# Designing a minibinder for a DUF7793 protein

The target is a DUF7793 domain-containing protein from Hymenobacteraceae.

Target sequence: MSTFPNSDKDSFLETPYVTMFVREGIYQATFKPLETLDLDIAVATVQDRLNFFKNIAYPCLFDITQVKHTTKEARDYMANEGNQLVLASAMIVSSPMLKMMANFYIMVNKPKNPTRLFTDRESGLDWLRSFRKTI

Starting binder: MTLEELKERVRTATLEEMKDIGFDAYSVLEDIVERSKNPDAMLAIIERYFNAITGVLKLRERGYSEEELRELLAETFEELIAEVREQQAREGQ

Co-folded model of the target and the binder:
Amino acid sequence: MSTFPNSDKDSFLETPYVTMFVREGIYQATFKPLETLDLDIAVATVQDRLNFFKNIAYPCLFDITQVKHTTKEARDYMANEGNQLVLASAMIVSSPMLKMMANFYIMVNKPKNPTRLFTDRESGLDWLRSFRKTI
Amino acid sequence: MTLEELKERVRTATLEEMKDIGFDAYSVLEDIVERSKNPDAMLAIIERYFNAITGVLKLRERGYSEEELRELLAETFEELIAEVREQQAREGQ
């Protein structure tokens, strides 16, 4: 039976902007309702994630279904500095239009880590399972 | 941002700049769908053109230049805007 790396025994962290945990070797973050995810929030959240990871890389699920807008600076930060220790990204969105806009961004930006959009959490988790590292 | 502002940005944007234009346009297009007398028809227009945009980007893998891709994307966005406006006019808005 394989085990998956976990820096803090399935620990949980809640910040003013996001809840996060690792389960079965997959990092999951759910953003709270935000009118705008700006650079300050992006920097703080990435810092919290990196401290939470303790130098272990994970496939990551990011549930942004409750985020209305993002700034260009936040998007650029997340795609560059915010990509540390991310093995793959599953982005959960609730709007068909937002999915189309985000897919367009991804196709132009061509992120170095595998990145896909989903409208349901379970499909995102299923896709991420192939990126897990075993102990 | 308005549809006219979106049209103007698309005309002059580089391919890299276009990745952000979709996000900037998101609230305008979503509001148009929500206020539409026929939101399913309006959303179908938007979906059709974003599917076309995806197809244009796949041409990169077939050796199309960035300028060729930019021109095709700009045309596709302009057609989207024109059809959204035509649908609004059909609805009397």

All structures and binding effects described here are computed predictions rather than laboratory measurements.

## The target's methionine patch

Round 1 makes two replacements in the binder, K7L and Y26L. K7, in helix 1, has no stable target contact, while Y26, in helix 2, lies against target M97, L98 and M101. Carrying both, the binder forms a far stronger predicted interaction than the starting design, and both are kept.

L26 meets target M97, M100 and M101, and L7 stays off the interface. The binder shifts, bringing its F23 onto target F104 and V108 and its L43 onto target P96, while its K19 loses target Y105 and N109 and its D20 loses a salt bridge to target R75. The smaller leucine may let the nonpolar surfaces fit together better, although neither replacement is tested alone.

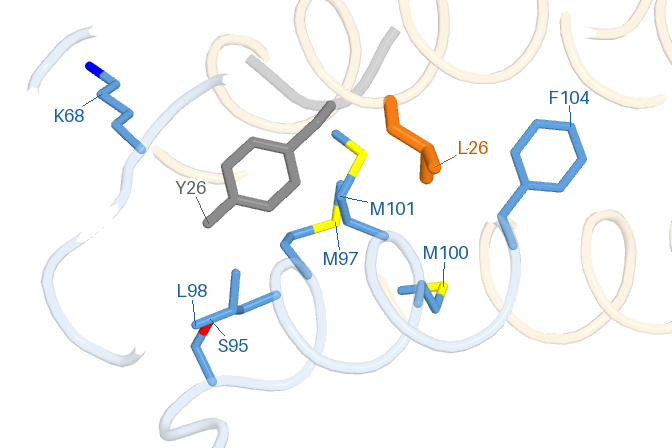
Y26L among target M97, L98, M100 and M101, with the old side chain in gray, the new one in orange and target residues in blue. The close-ups each come from a single predicted structure, whose polar contacts are dashed; some don't hold up in repeat predictions, and the text doesn't count them.

Round 2 tries L43A in binder helix 3, where the leucine covers target P96 and M97. For this variant, the predicted strength of binding shrinks, so L43 stays. The alanine only grazes target M100 and is probably too short to cover the same surface.

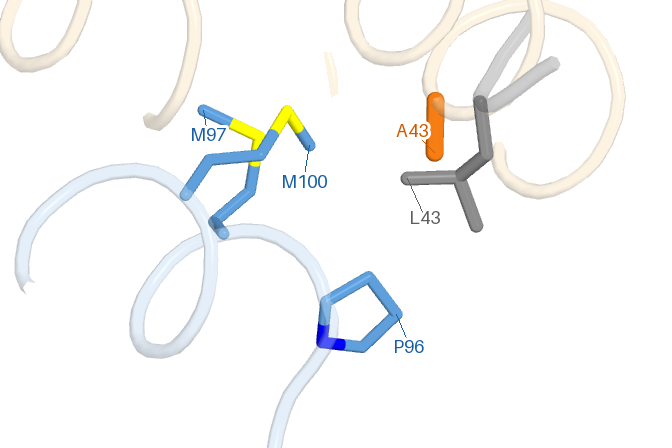
L43A beside target P96, M97 and M100.

Round 3 makes I46L, changing a binder residue that rests on target M97 and M100. When evaluated, the replacement greatly hurts predicted binding and is dropped. The variant cannot be placed reliably on the target. Since leucine and isoleucine are the same size, the position of the branch may be what matters.

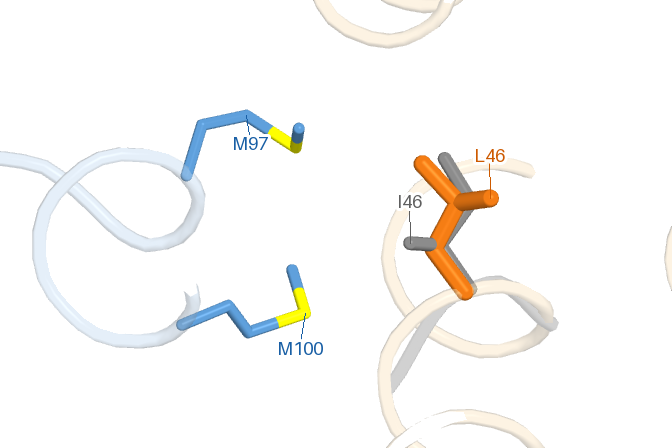
I46L laid onto the earlier design's pose, with target M97 and M100.

## The periphery and the edge at target K72

Round 4 introduces R90E in binder helix 4, where the arginine has no lasting contact with the target. The computed effect is about neutral for binding, and R90 is retained. E90 also stays off the interface. Elsewhere, binder S27 meets target H69 and binder D31 pairs with target K68, with no evident net benefit.

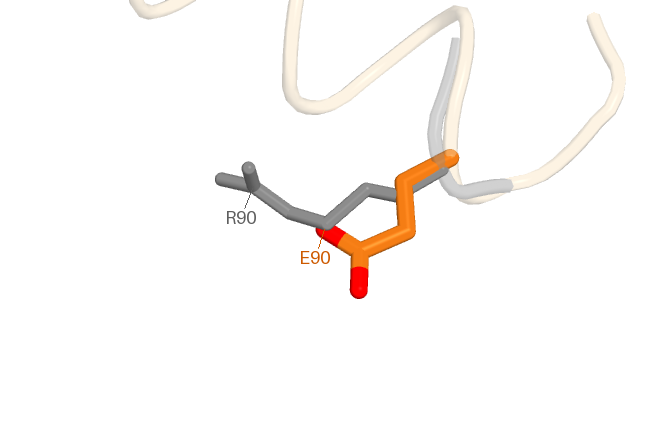
R90E, with the old binder laid onto the new pose and no target residue near enough to draw.

Round 5 combines D20I and L29M. Binder D20 lies against target K72 and forms a salt bridge with it, while binder L29 just brushes target M97. The variant's affinity is estimated to be far lower than that of the best design so far, and it is set aside.

I20 makes no stable target contact, and M29 remains marginal. Binder F23 also loses target R75, and binder I46 loses target M97. Removing the charge pair is a plausible cause, though L29M may contribute.

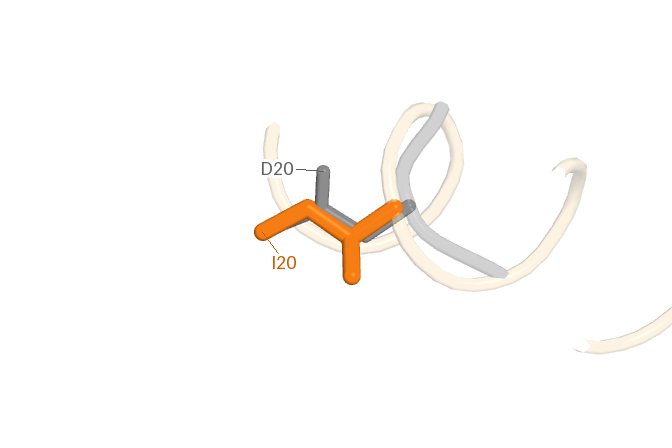
D20I, with the old binder laid onto the new pose and no target residue within drawing range.

Round 6 pairs D20Q with F23Y. Binder D20 bridges to target K72, and binder F23 sits among target R75, M101, F104, Y105 and V108. Modelled engagement of the target wanes sharply, so neither is kept. No dependable bound arrangement emerges. Glutamine lacks the charge that complements the lysine, and tyrosine adds a hydroxyl to a largely nonpolar site; either could be costly.

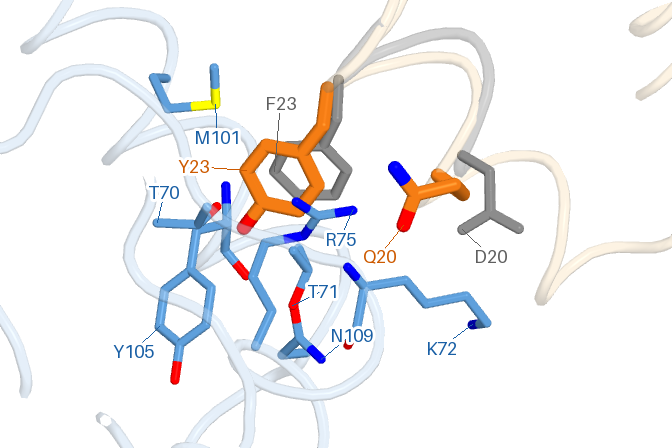
F23Y and D20Q laid onto the earlier design's pose, near target K72, R75, M101 and Y105.

## Along the face of binder helix 2

Round 7 makes K19Y and D24E. Binder K19 touches target V108, while binder D24 has no regular partner on the target. With these replacements, the binder forms a stronger predicted interaction than the best design so far, and both are carried forward.

Y19 still touches target V108, and E24 finds no partner. In binder helix 3, F50 gains contact with target M100, and I53 and L57 with target F104. This extra nonpolar contact may explain the gain, but the replaced residues' own contacts do not, and the credit cannot be divided.

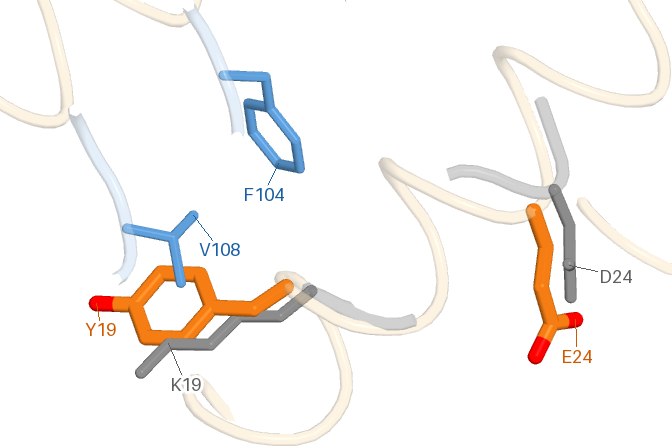
K19Y and D24E, with target F104 and V108.

Round 8 tests L26E with E30S. Binder L26 now rests on target M100, M101 and F104, and binder E30 lies along target K68 and M97. For this variant, computed binding strength shrinks drastically, and the pair is not adopted. Its position on the target is uncertain. Burying a carboxylate among nonpolar side chains is usually expensive, though this round alone cannot separate the two replacements.

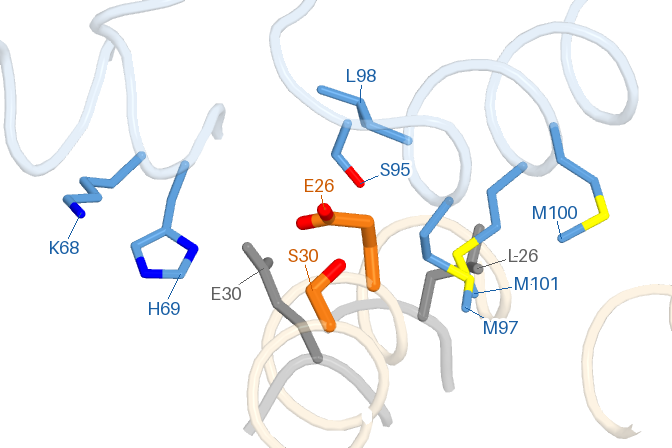
L26E and E30S near target K68, M97, M100 and M101.

Round 9 makes F23D, replacing the binder ring that contacts target R75, F104 and Y105. On evaluation, this badly hurts predicted binding, and F23 stays.

D23 forms a salt bridge with target R75 but reaches neither aromatic residue. Binder L26 gains target M97, while binder S27 loses its hydrogen bond to target H69 and binder F50 leaves target M100. A charge pair apparently cannot make up for the ring's broad contact.

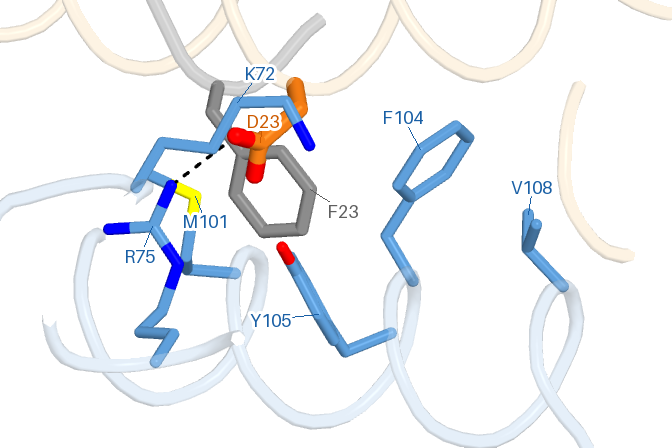
F23D among target R75, F104, Y105 and V108.

Round 10 combines L26F and I46L. Binder L26 contacts target M100, M101 and F104, and binder I46 contacts target M97 and M100. The predicted effect is strongly unfavorable for binding, and both are discarded.

The new side chains keep the same partners, but binder S27 loses its hydrogen bond to target H69 and binder F50 loses target F104. I46L was already damaging alone in round 3, so the phenylalanine's share is unclear.

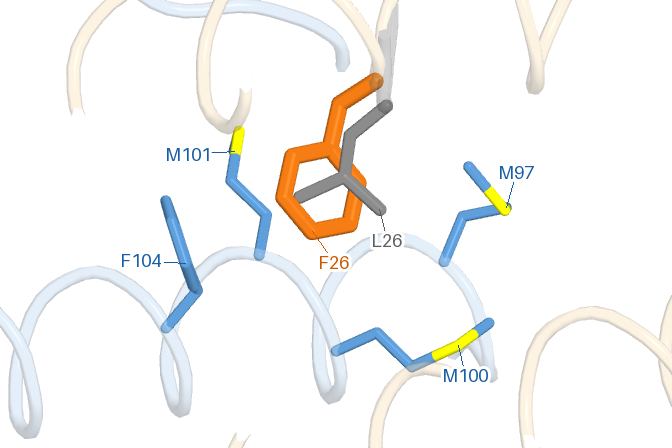
L26F beside target M97, M100, M101 and F104.

Round 11 tries L26H, at the binder leucine facing target M100, M101 and F104. Affinity is estimated to be much lower than that of the best design so far, and leucine is retained. The complex is too uncertain to assign contacts. Histidine's flat, polar ring probably suits this greasy patch poorly.

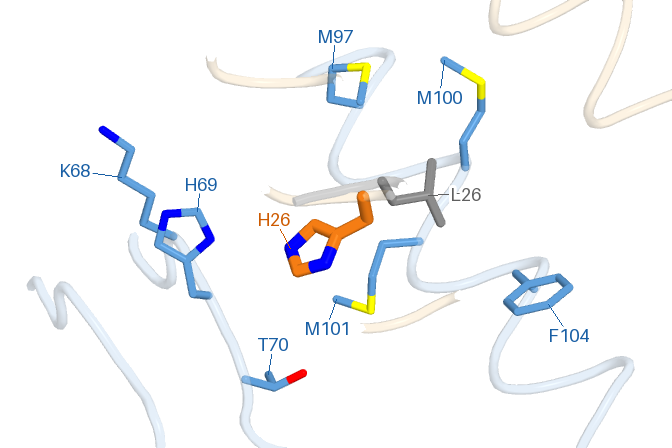
L26H laid onto the earlier design's pose, with target M97, M100, M101 and F104.

Round 12 makes L26Y and V33L. Binder L26 sits against target M100, M101 and F104, whereas binder V33 only skims target M97. Predicted engagement wanes steeply, and neither replacement is kept. The variant has no trustworthy placement. The result agrees with round 1 in suggesting that tyrosine is too bulky here, but both comparisons include a second change.

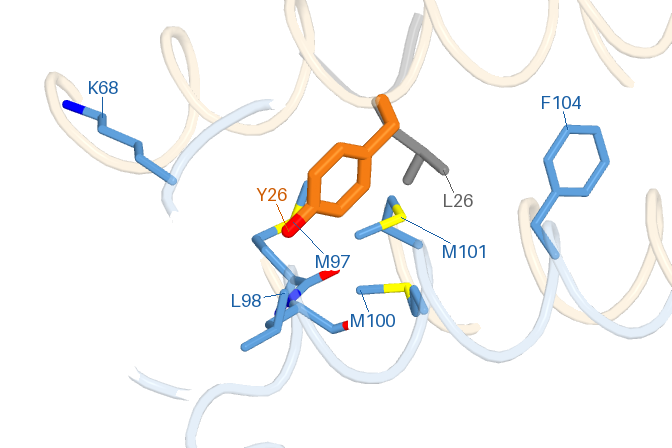
L26Y laid onto the earlier design's pose, near target M97, L98, M100, M101 and F104.

Round 13 introduces F23H and E47H. Binder F23 touches target R75, F104 and Y105, and binder E47 leans on target M100. Carrying the two histidines, the binder forms a far weaker modelled interaction than the best design so far, which stands. The new contacts cannot be established. A smaller, more polar ring at position 23 may give up nonpolar contact, as F23D does, although E47H could also matter.

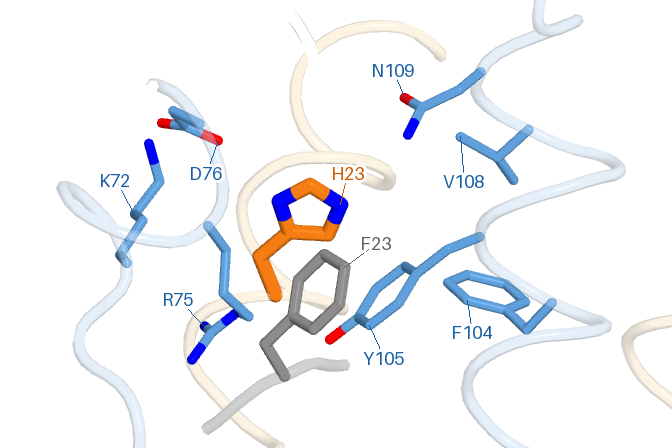
F23H near target R75, F104, Y105 and V108.

Round 14 pairs Y19R with L26F. Binder Y19 rests on target V108, and binder L26 on target M100, M101 and F104. For this variant, expected binding strength shrinks greatly, so both are dropped.

R19 keeps target V108, and F26 adds target M97 to the leucine's partners. Binder F23 gains target M101 and binder T54 gains target F104, but binder S27, I46 and F50 lose target H69, M97 and M100, respectively. Both L26F variants lose the same hydrogen bond, hinting that the larger ring disturbs its surroundings, though neither isolates it.

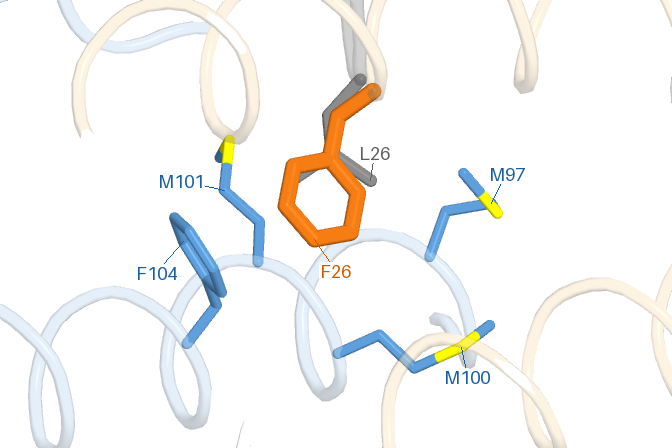
L26F facing target M97, M100, M101 and F104.

## Binder helices 2 and 3 across target P96 to M107

Round 15 makes I46R and E47N in binder helix 3. I46 lies against target M97 and M100, and E47 against target M100. Evaluated together, the replacements severely hurt computed binding and are rejected. How this variant would sit is unresolved. A long, charged arginine seems ill suited to the methionines, but E47N may share the cost.

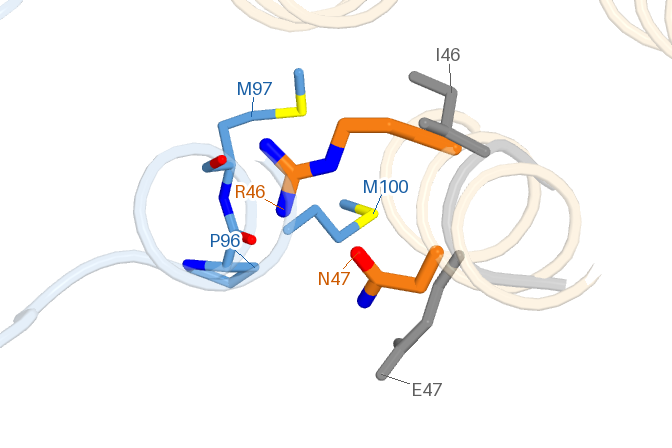
I46R and E47N laid onto the earlier design's pose, with target P96, M97 and M100.

Round 16 tries G22Q, where the binder's glycine makes only glancing contact with target F104. The modelled effect is highly unfavorable for binding, and glycine stays. No reliable complex is obtained. The absence of a side chain may leave room for the target's ring, which glutamine would crowd.

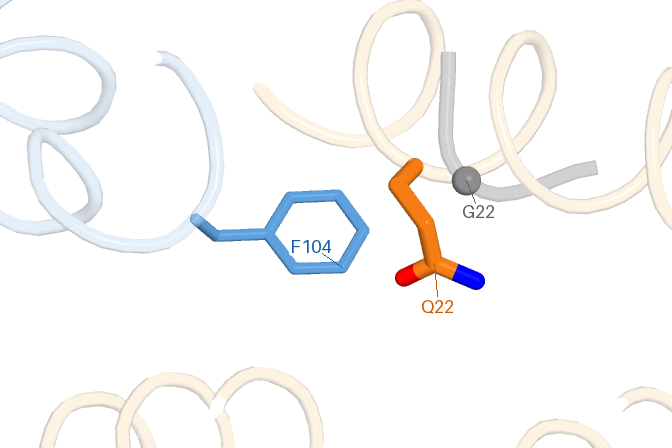
G22Q next to target F104.

Round 17 makes L26N, changing the binder leucine that meets target M100, M101 and F104. The variant's affinity is estimated to be far below that of the best design so far, so it is not kept. Its binding geometry is uncertain. Asparagine is roughly leucine's shape but polar, which suggests that this site needs nonpolar character as well as a suitable size.

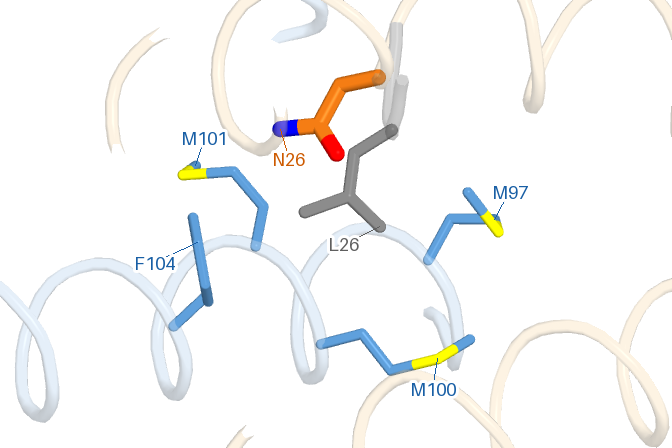
L26N laid onto the earlier design's pose, beside target M97, M100, M101 and F104.

Round 18 tests L57A, at a binder leucine spanning target F104 and M107. Predicted engagement of the target wanes dramatically, and L57 remains. The variant cannot be positioned with confidence. As at binder position 43, shortening leucine to alanine probably leaves nonpolar target surface uncovered.

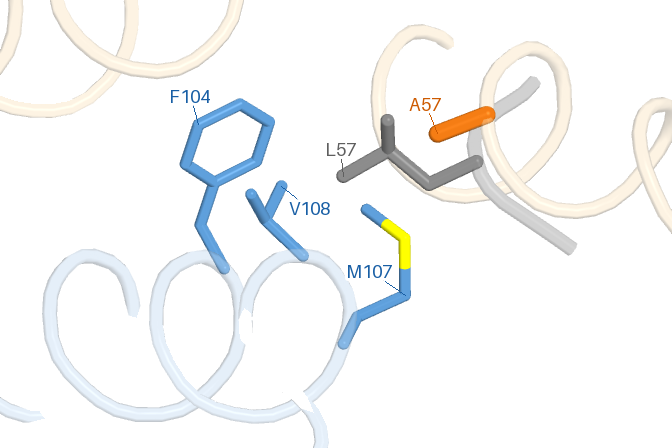
L57A near target F104, M107 and V108.

Round 19 makes E30S alone, where the binder's glutamate lies along target K68 and M97. Carrying it, the binder forms a stronger predicted interaction than the best design so far, and the replacement is kept.

S30 still touches target M97. Binder D31 gains a salt bridge with target K68, while binder K58 loses contact with target M107. The short serine may free the target's lysine to pair with the aspartate. This result also points to L26E as the cause of the loss in round 8.

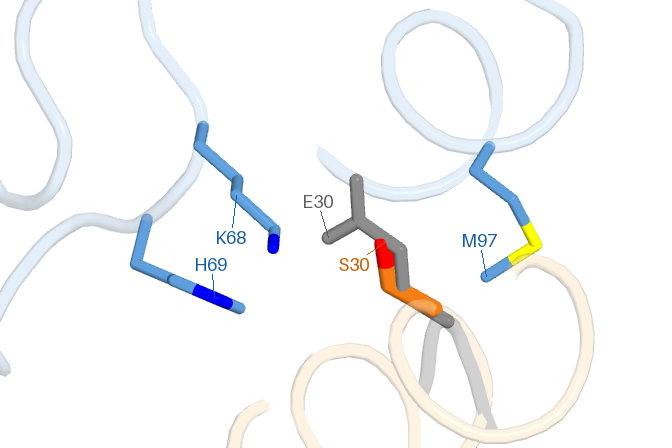
E30S beside target K68, H69 and M97.

## The whole interface

The best design overall comes from round 19. It carries K7L, K19Y, D24E, Y26L and E30S, has a confidently modelled interface, and is predicted to bind far better than the starting design.

Final binder: MTLEELLERVRTATLEEMYDIGFEALSVLSDIVERSKNPDAMLAIIERYFNAITGVLKLRERGYSEEELRELLAETFEELIAEVREQQAREGQ

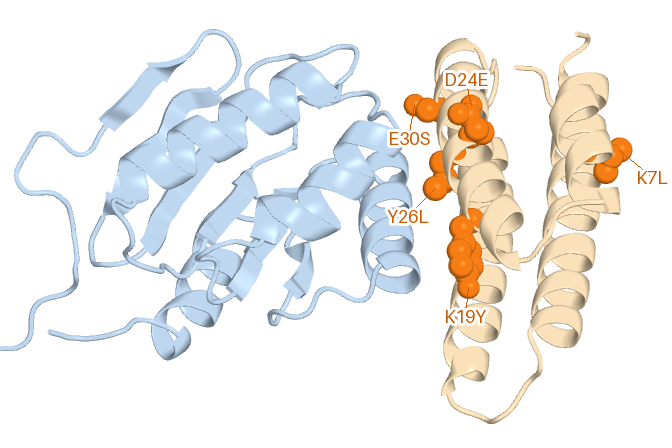
The final complex, with the target in pale blue, the binder in pale orange and side chains that differ from the start as orange spheres.

The predictions favor a closely fitted nonpolar face on binder helices 2 and 3, covering the target from P96 to V108. At its center, they favor phenylalanine at binder position 23, against target R75, F104, Y105 and V108, and leucine at 26, against target M100, M101 and F104, with glycine kept at 22. In binder helix 3, they prefer leucine to alanine at 43 and 57, and isoleucine to leucine at 46.

Around the rim, the favored design offers acidic side chains to the target's lysines: binder D20 to K72, D31 and E34 to K68, and E61 to K110, although none is tested alone. It has a small serine at 30, a hydrogen bond from its S27 to target H69, and a tyrosine at 19 whose benefit is seen only together with D24E.

The predictions argue against polar or charged residues at binder positions 23 and 26, added bulk at 22, and shortening the contacting leucines of helix 3. Less directly, they also disfavor large aromatic rings at 26, a charge at 46 and loss of the acid at 20.